Designing a nanobody against a ferrichrome ABC transporter

The target is a ferrichrome ABC transporter from Pseudomonadota: MVGLELRDLGASYGGREVLSGITTPKLTGGQVVSLLGPNGAGKSTLFRRIFGILKGAGEVRIEGASSPRPIAYMPQDDGGRPALSVYEAVLLARMQGRRLQVSGEDHAEVDRVIALLDMGRLRGRPVGDLSGGQRQIVGVAQALVQRPQIVLMDEPTSALDLSRQIGLQTLMRSLAREQGLLVMIAQHDLGHALRFTDACLVIAEGGLAACGPTGEVITPALLRDIFEVEARVERCSKGIPQLMVDHRLGDLGVSAGRNLSKSAG

The starting binder is a nanobody, numbered sequentially along its chain: DVQLQESGGGLVQAGGSLRLSCAASGSILDFLSLGWWRQAPGKEREFVARIRILIDTDLADSVKGRFTISIDSAENTLALQMNRLKPEDTAVYYCFASLLREYWGQGTQVTVSS

Predicted structure:
Amino acid sequence: MVGLELRDLGASYGGREVLSGITTPKLTGGQVVSLLGPNGAGKSTLFRRIFGILKGAGEVRIEGASSPRPIAYMPQDDGGRPALSVYEAVLLARMQGRRLQVSGEDHAEVDRVIALLDMGRLRGRPVGDLSGGQRQIVGVAQALVQRPQIVLMDEPTSALDLSRQIGLQTLMRSLAREQGLLVMIAQHDLGHALRFTDACLVIAEGGLAACGPTGEVITPALLRDIFEVEARVERCSKGIPQLMVDHRLGDLGVSAGRNLSKSAG
Amino acid sequence: DVQLQESGGGLVQAGGSLRLSCAASGSILDFLSLGWWRQAPGKEREFVARIRILIDTDLADSVKGRFTISIDSAENTLALQMNRLKPEDTAVYYCFASLLREYWGQGTQVTVSS
Repeated sequence: MVGLELRDLGASYGGREVLSGITTPKLTGGQVVSLLGPNGAGKSTLFRRIFGILKGAGEVRIEGASSPRPIAYMPQDDGGRPALSVYEAVLLARMQGRRLQVSGEDHAEVDRVIALLDMGRLRGRPVGDLSGGQRQIVGVAQALVQRPQIVLMDEPTSALDLSRQIGLQTLMRSLAREQGLLVMIAQHDLGHALRFTDACLVIAEGGLAACGPTGEVITPALLRDIFEVEARVERCSKGIPQLMVDHRLGDLGVSAGRNLSKSAG
Repeated sequence: DVQLQESGGGLVQAGGSLRLSCAASGSILDFLSLGWWRQAPGKEREFVARIRILIDTDLADSVKGRFTISIDSAENTLALQMNRLKPEDTAVYYCFASLLREYWGQGTQVTVSS
């Protein structure tokens, strides 16, 4: 079973420290972990540091790796419109920048992932002709075709309607549980975190504000202090936890320490 | 374990309509692919209609314009609305759902009399 542990982890851009002091317990495979926090808190920076394209203090420890490349990273969709077909785009991700010497096993793995995501109808279409939601599903295929043990996904549902968001979240939870993947999803939707994830990390002010089982971390206090909403967590008639946002703090964006009567700052 | 149960089958005159429903033991929205297949006596099971949650909805050419597939999230069911039924539509209709594994219902008989 793969495990990921962060020890005093930091990250810098050009000498400016964006993250520091991030320590987690060992996060084991077979689960989905939400990466939560306000916009600009450093969620993408943390993923880049874990993946290894950004350097910094501290250590990323991986236990139980079965390959030299156990992590796949799906960055945010940048809106690019490549000319490649869906099949070609997934195949290139399988190759991971290696020479163009493609084996039968590479083709078989691409075929497996296309079947897994039920994408056969898209196989020959140019990626540039797809909807934003369809491109996000291609991005998921590109991550999975690498056969990772750890999958980092940066806002993978941002271009999807609600039904497709639920579908993708459900798929990732099932893949984690059935194949032993550690899936980490950076996202803004706390309701999806409550419903579809087992644990969460909350990043605020360049550090780790909370970490633990999702149901224990997402509390009214956290929602007030970090996300600036008055909310409660209730269970529907089927026992599923749901986030009930009662109202924003202080109407028109008043948070702790702000005053709408203004302008005294 | 996922269980699928069809309902709404029966006997109907040609030109009539019938609505099939499929209930899942869990949430119907927990699947990526949901559909209907049918098997007439002496024939192989054939595709009728399918919703690919992440991609699109697809129908067999023989039922396009007559059948509609939909998810009723309020009832937690997959539905197949069948209009302008023909004797050739007579078959056992099977509910299908998949995420990482395929699941099939027990089937419901639809008989279209001439």

All structures and binding effects here come from computation, not measurement.

The first trial is S27R/R50E. The binder's S27, in CDR1, has no steady contact with the target, while R50, in CDR2, forms a salt bridge with the target's D118. In our computational screen, the pair is predicted to weaken binding, so the starting design remains the incumbent, the best so far. The variant cannot be placed reliably on the target. A glutamate facing D118 would plausibly turn attraction into repulsion, though S27R may contribute.

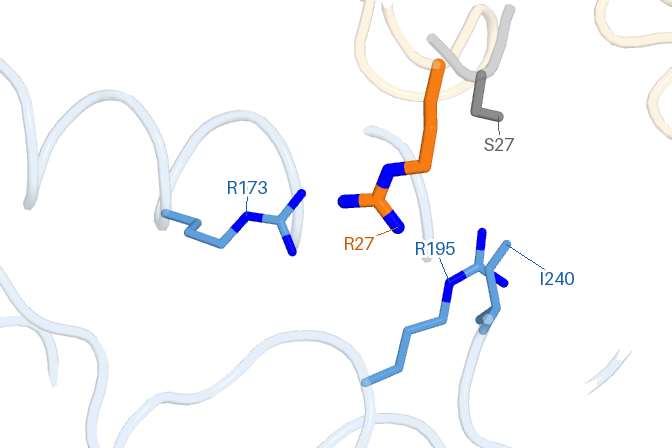
S27R is shown with the old side chain in gray, the new one in orange, and target residues R173, R195 and I240 in blue. Only one of the repeated predictions is pictured each time, with dashes for its possible hydrogen bonds; the discussion ignores those that don't recur across predictions.

Next comes D30L, at a CDR1 aspartate that only grazes the target's T170 and R173. The binder ends up binding worse in the prediction, with no dependable bound structure. The negative charge may be useful near R173 even without close contact.

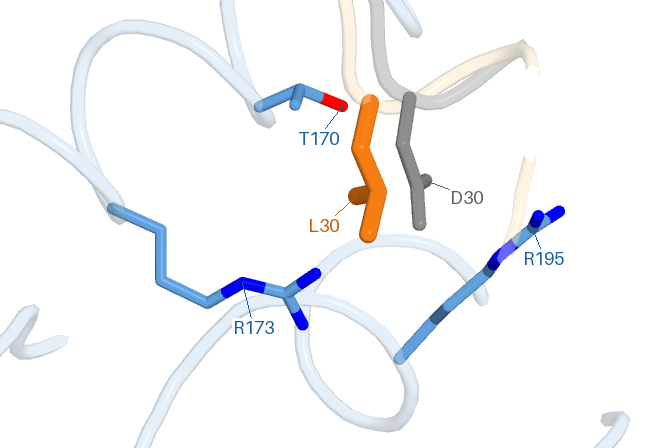
D30L is shown with target residues T170, R173 and R195.

L54R/L99H replaces two leucines. L54, in CDR2, rests against the target's I137 and R164 and makes a backbone hydrogen bond to R164; L99, in CDR3, lies against the target's L171 and S174. The mutations leave the predicted hold far looser than the incumbent's. The new contacts are uncertain, but charged or polar groups probably suit these largely nonpolar spots poorly.

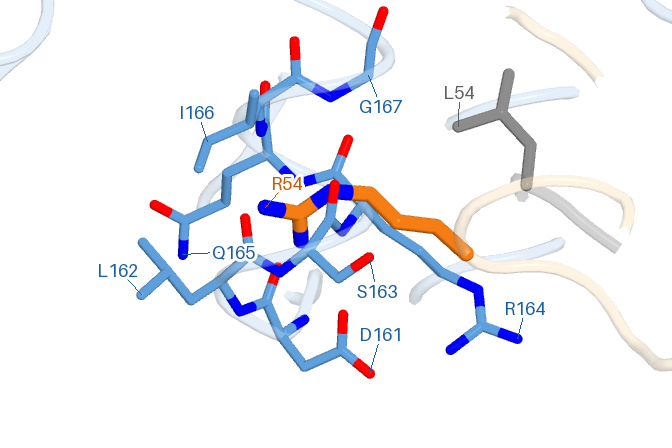
L54R, laid onto the earlier design's pose, is shown with target residues D161 through G167.

We try D30Q, again at the aspartate that skims the target's T170 and R173; binding drops, per the model. No clear binding mode emerges. Glutamine is polar but neutral, so polarity alone seems not to replace the charge.

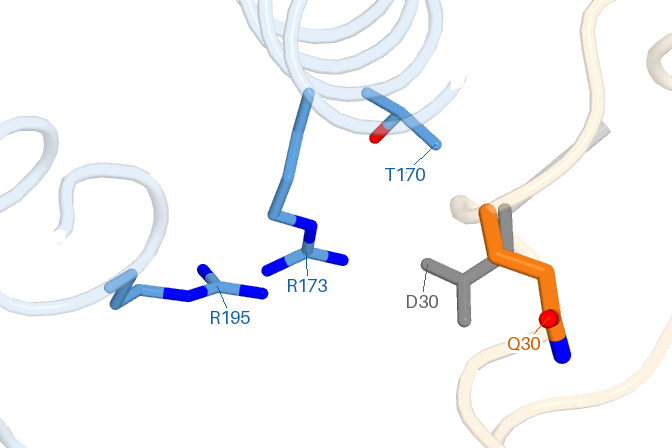
D30Q is shown with target residues T170, R173 and R195.

In L29M/I55A, the old L29 of CDR1 lightly brushes the target's I166 and T170, while I55 of CDR2 nestles against the target's M119 and L122 and makes a backbone hydrogen bond to its R164. For this variant, the predicted strength of binding shrinks. Its position on the target is unresolved. Alanine would likely leave a hydrophobic patch underfilled, although L29M is not tested separately.

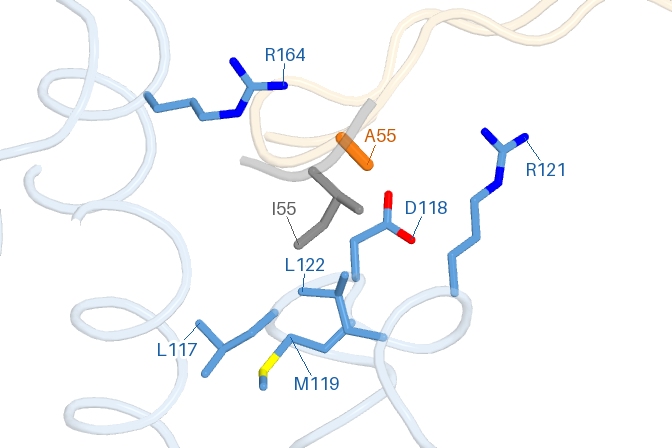
I55A is shown with target residues including M119, L122 and R164.

L32M/I53L changes a CDR1 leucine that sits against the target's G167 and L171, and a CDR2 isoleucine in marginal contact with the target's S163, R164 and G167. With both in place, computed binding is weaker than for the incumbent, and the complex is poorly defined. Both mutations stay hydrophobic, which suggests that shape matters at one position or both.

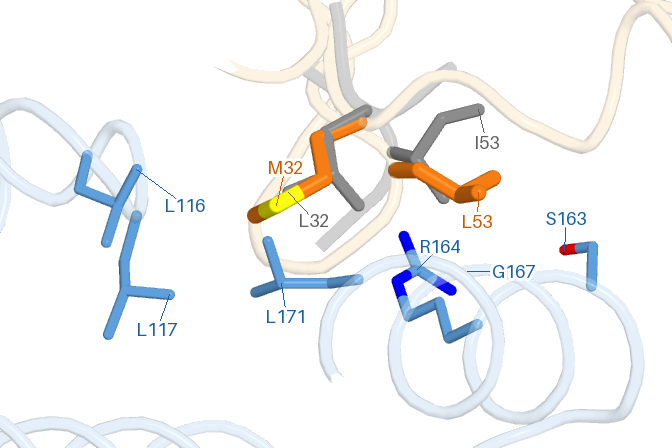
L32M and I53L are shown with target residues including S163, R164, G167 and L171.

R52P/D56A removes two charges from CDR2. R52 leans on the target's D118 and forms a salt bridge with it, but lies near the target's like-charged R121; D56 contacts R121 and pairs with its charge. Our screen predicts that these mutations weaken binding. There is no trustworthy structure to inspect, but the lost salt bridges or proline's constraint on the loop could be responsible.

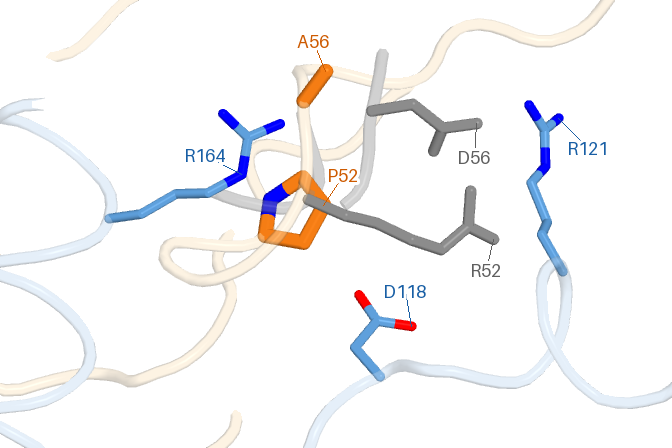
R52P and D56A are shown with target residues D118, R121 and R164.

S27Q/L100I alters the noncontacting S27 and a CDR3 leucine that lies along the target's S174, L175 and E178. As for this pair, the binder is expected to end up binding worse, and its placement is uncertain. Isoleucine branches nearer the backbone and may fit this helix less well, though S27Q cannot be excluded.

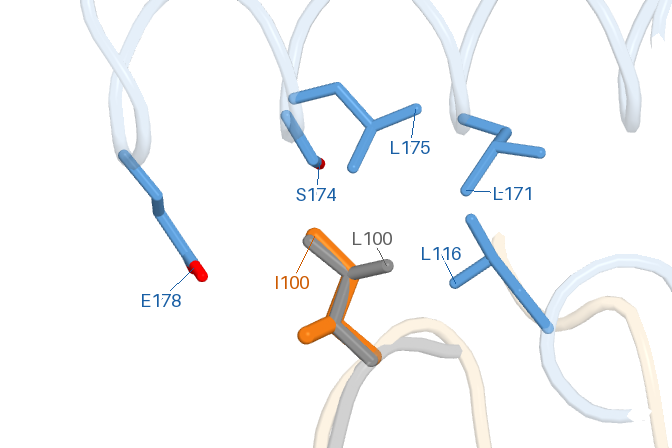
L100I is shown with target residues L116, L171, S174, L175 and E178.

L54M changes only the CDR2 leucine that meets the target's I137 and R164. It leaves the predicted hold tighter, and the variant becomes the incumbent. M54 lies against the target's G133 and R164, and its backbone hydrogen bonds to that of the target's Q134. The binder's I55 switches its backbone hydrogen bond from R164 to Q134. Binder L29 and I53 gain packing against target I166 and R164, respectively, while binder D56 and L100 lose theirs against target R121 and E178. Flexible, unbranched methionine probably lets the loop settle differently while keeping the site nonpolar.

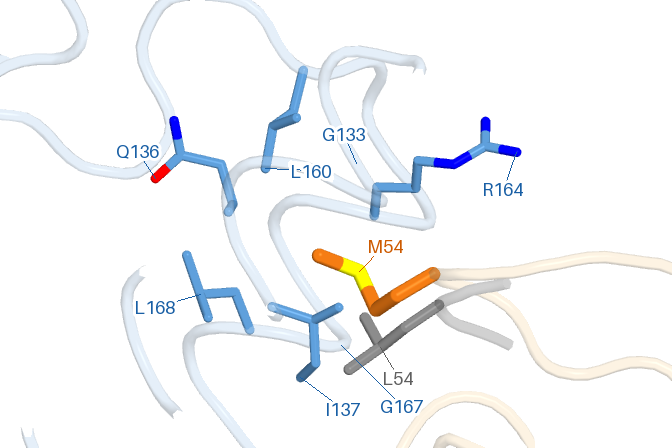
L54M is shown with target residues including G133, I137, R164 and L168.

D30N/L100K is made on this incumbent, where D30 touches the target's T170 and forms a salt bridge with its R173, and L100 sits among the target's L116, L171, S174 and L175. When we try it, binding drops sharply, per the model, and no reliable pose is found. Lysine among leucines and the loss of a salt bridge are both plausible costs.

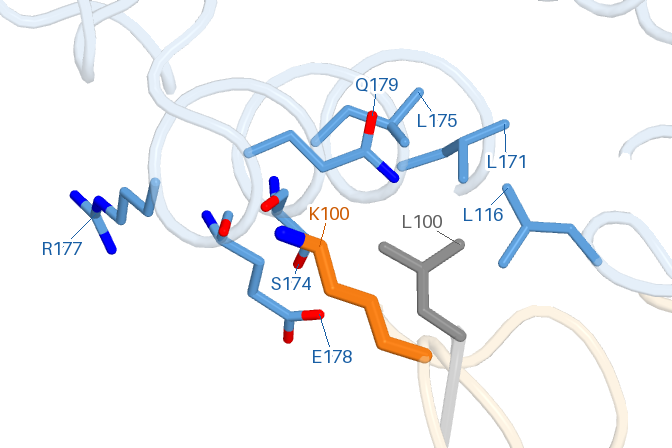
L100K, laid onto the earlier design's pose, is shown with target residues including L116, L171, L175 and E178.

D30H replaces the same aspartate, the partner of the target's T170 and R173. For this variant, the modelled strength of binding shrinks. H30 still touches T170 but loses the salt bridge, while the binder's D58 gains packing against the target's R121. As with leucine and glutamine, the missing negative charge is the likely cause.

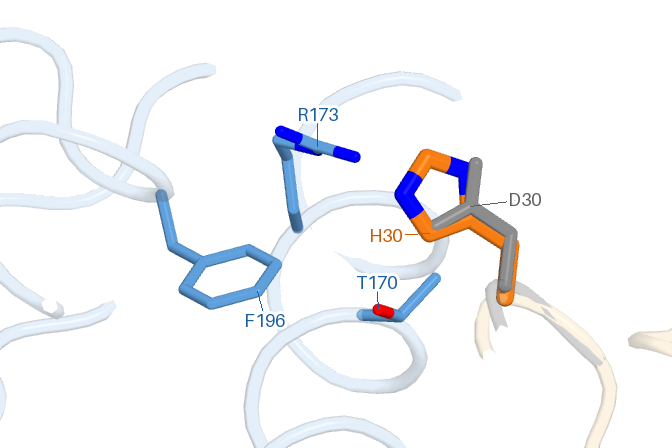
D30H is shown with target residues T170, R173 and F196.

I53Y/D58E enlarges two CDR2 residues. I53 presses against the target's R164 and makes a backbone hydrogen bond to it; D58 forms a salt bridge with the target's R121. With these mutations in place, predicted binding is far weaker than for the incumbent, and the new contacts cannot be assigned. Tyrosine may crowd the loop, or the longer glutamate may misplace its charge.

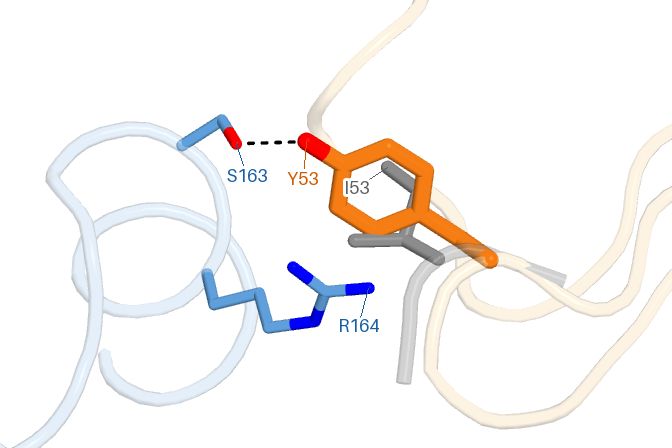
I53Y is shown with target residues S163 and R164.

L32V/L99I changes L32, which contacts the target's G167 and L171, and L99, which now contacts the target's T170, L171 and S174. In our screen, the pair is predicted to strengthen binding, and both mutations join L54M in the incumbent. V32 keeps only G167, while I99 retains the leucine's partners. The binder's M54 gains contact with the target's L168, and its L100 regains the target's E178. A subtle repacking may explain the gain, which cannot be assigned to either mutation alone.

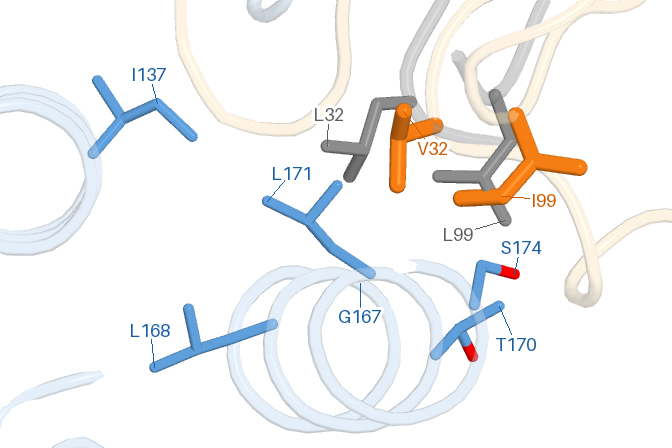
L99I and L32V are shown with target residues including G167, T170, L171 and S174.

I53W stands alone, replacing the isoleucine that contacts the target's R164 and makes a backbone hydrogen bond to it. Here the binder ends up binding far worse in the prediction, with no well-defined complex. Together with the leucine and tyrosine variants, this suggests that the position prefers isoleucine's compact shape and tolerates rings especially poorly.

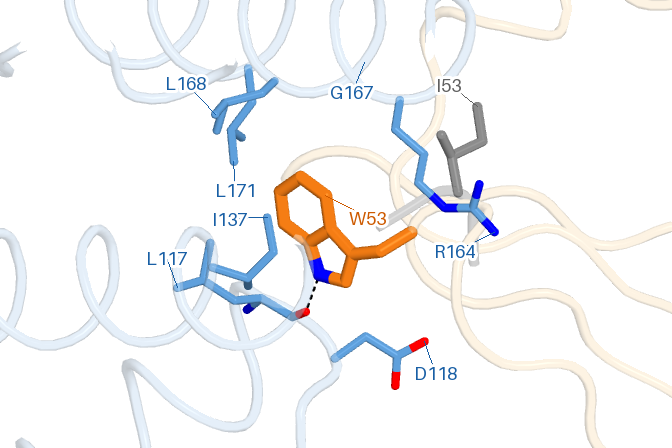
I53W is shown with target residues including L117, I137, R164 and L171.

F31H/R101L changes two peripheral residues: F31 in CDR1 grazes the target's T170, and R101 in CDR3 now only brushes the target's E178. The pair leaves the computed hold far looser than the incumbent's. The new residues make the same faint contacts, and the binder's I99 loses its packing against the target's L171. These small changes do not explain so large a loss.

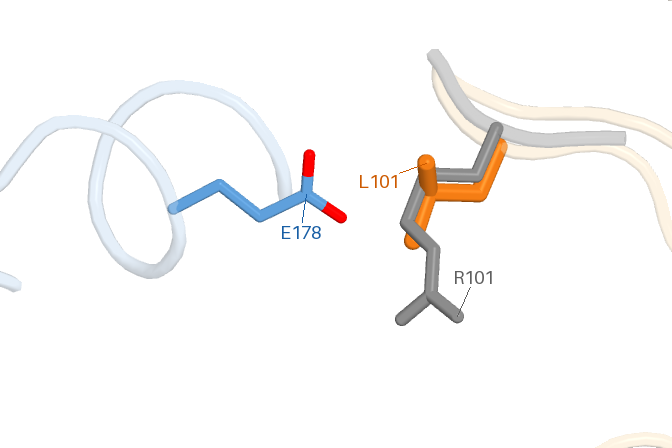
R101L is shown with target residue E178.

V32L/R52N restores leucine where valine touches the target's G167, and replaces the arginine that pairs with the target's D118 close to its R121. When we try it, binding rises, per the model, and this variant becomes the incumbent. L32 now reaches the target's L117 and I137, different partners from before. N52 hydrogen bonds to both the side chain and backbone of D118, and the binder's S33 also touches and hydrogen bonds to D118. Binder L29 loses its packing against target I166, and binder I53 its packing and hydrogen bond with target R164. Asparagine may satisfy D118 without repelling R121, while leucine may add nonpolar contact; the trial does not separate the two.

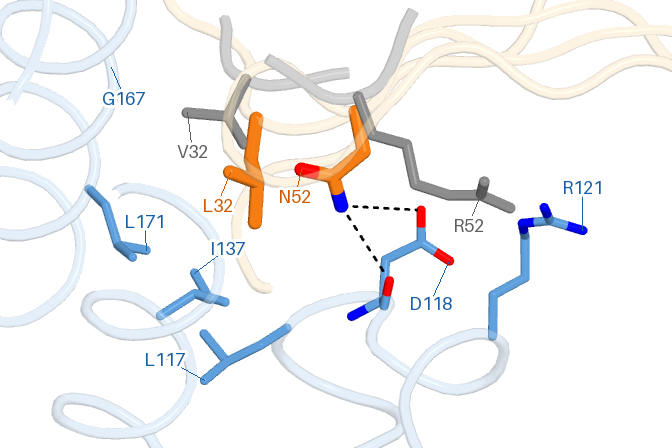
R52N and V32L are shown with target residues including L117, D118, R121 and I137.

The best design overall carries R52N/L54M/L99I and is predicted to bind far better than the start, with a confidently modelled interface: DVQLQESGGGLVQAGGSLRLSCAASGSILDFLSLGWWRQAPGKEREFVARINIMIDTDLADSVKGRFTISIDSAENTLALQMNRLKPEDTAVYYCFASILREYWGQGTQVTVSS

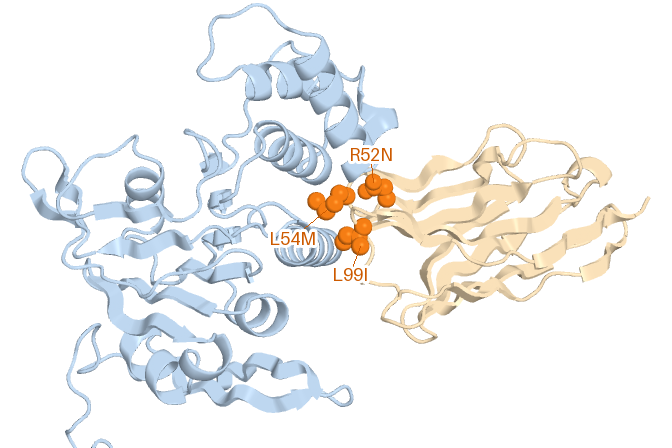
The final complex is shown with the target in pale blue, the binder in pale orange, and the side chains that differ from the start as orange spheres.

For this target, the predictions favor two groups of nonaromatic hydrophobic side chains. In one, binder M54 fits among target G133, I137, R164, G167 and L168, binder I55 covers target M119, L122 and I137, and binder L32 meets target L117 and I137. Backbone hydrogen bonds tie M54 and I55 to the target's Q134. In the other, binder I99 and L100 lie along the target helix bearing T170, L171, S174 and L175. Of the retained mutations, only L54M has its benefit isolated.

Around these groups, the predictions favor matched polar partners: binder D30 for target R173, binder D56 and D58 for target R121, and the binder's positive R50 and neutral S33 and N52 for target D118. In the binder, they argue most directly against removing the charge at position 30 or putting a large ring at 53. Paired mutations also caution against charged or polar residues at 54, 99 and 100, a small residue at 55, a reversed charge at 50, proline at 52 with alanine at 56, and assuming that faint contacts such as F31 and R101 are free to change.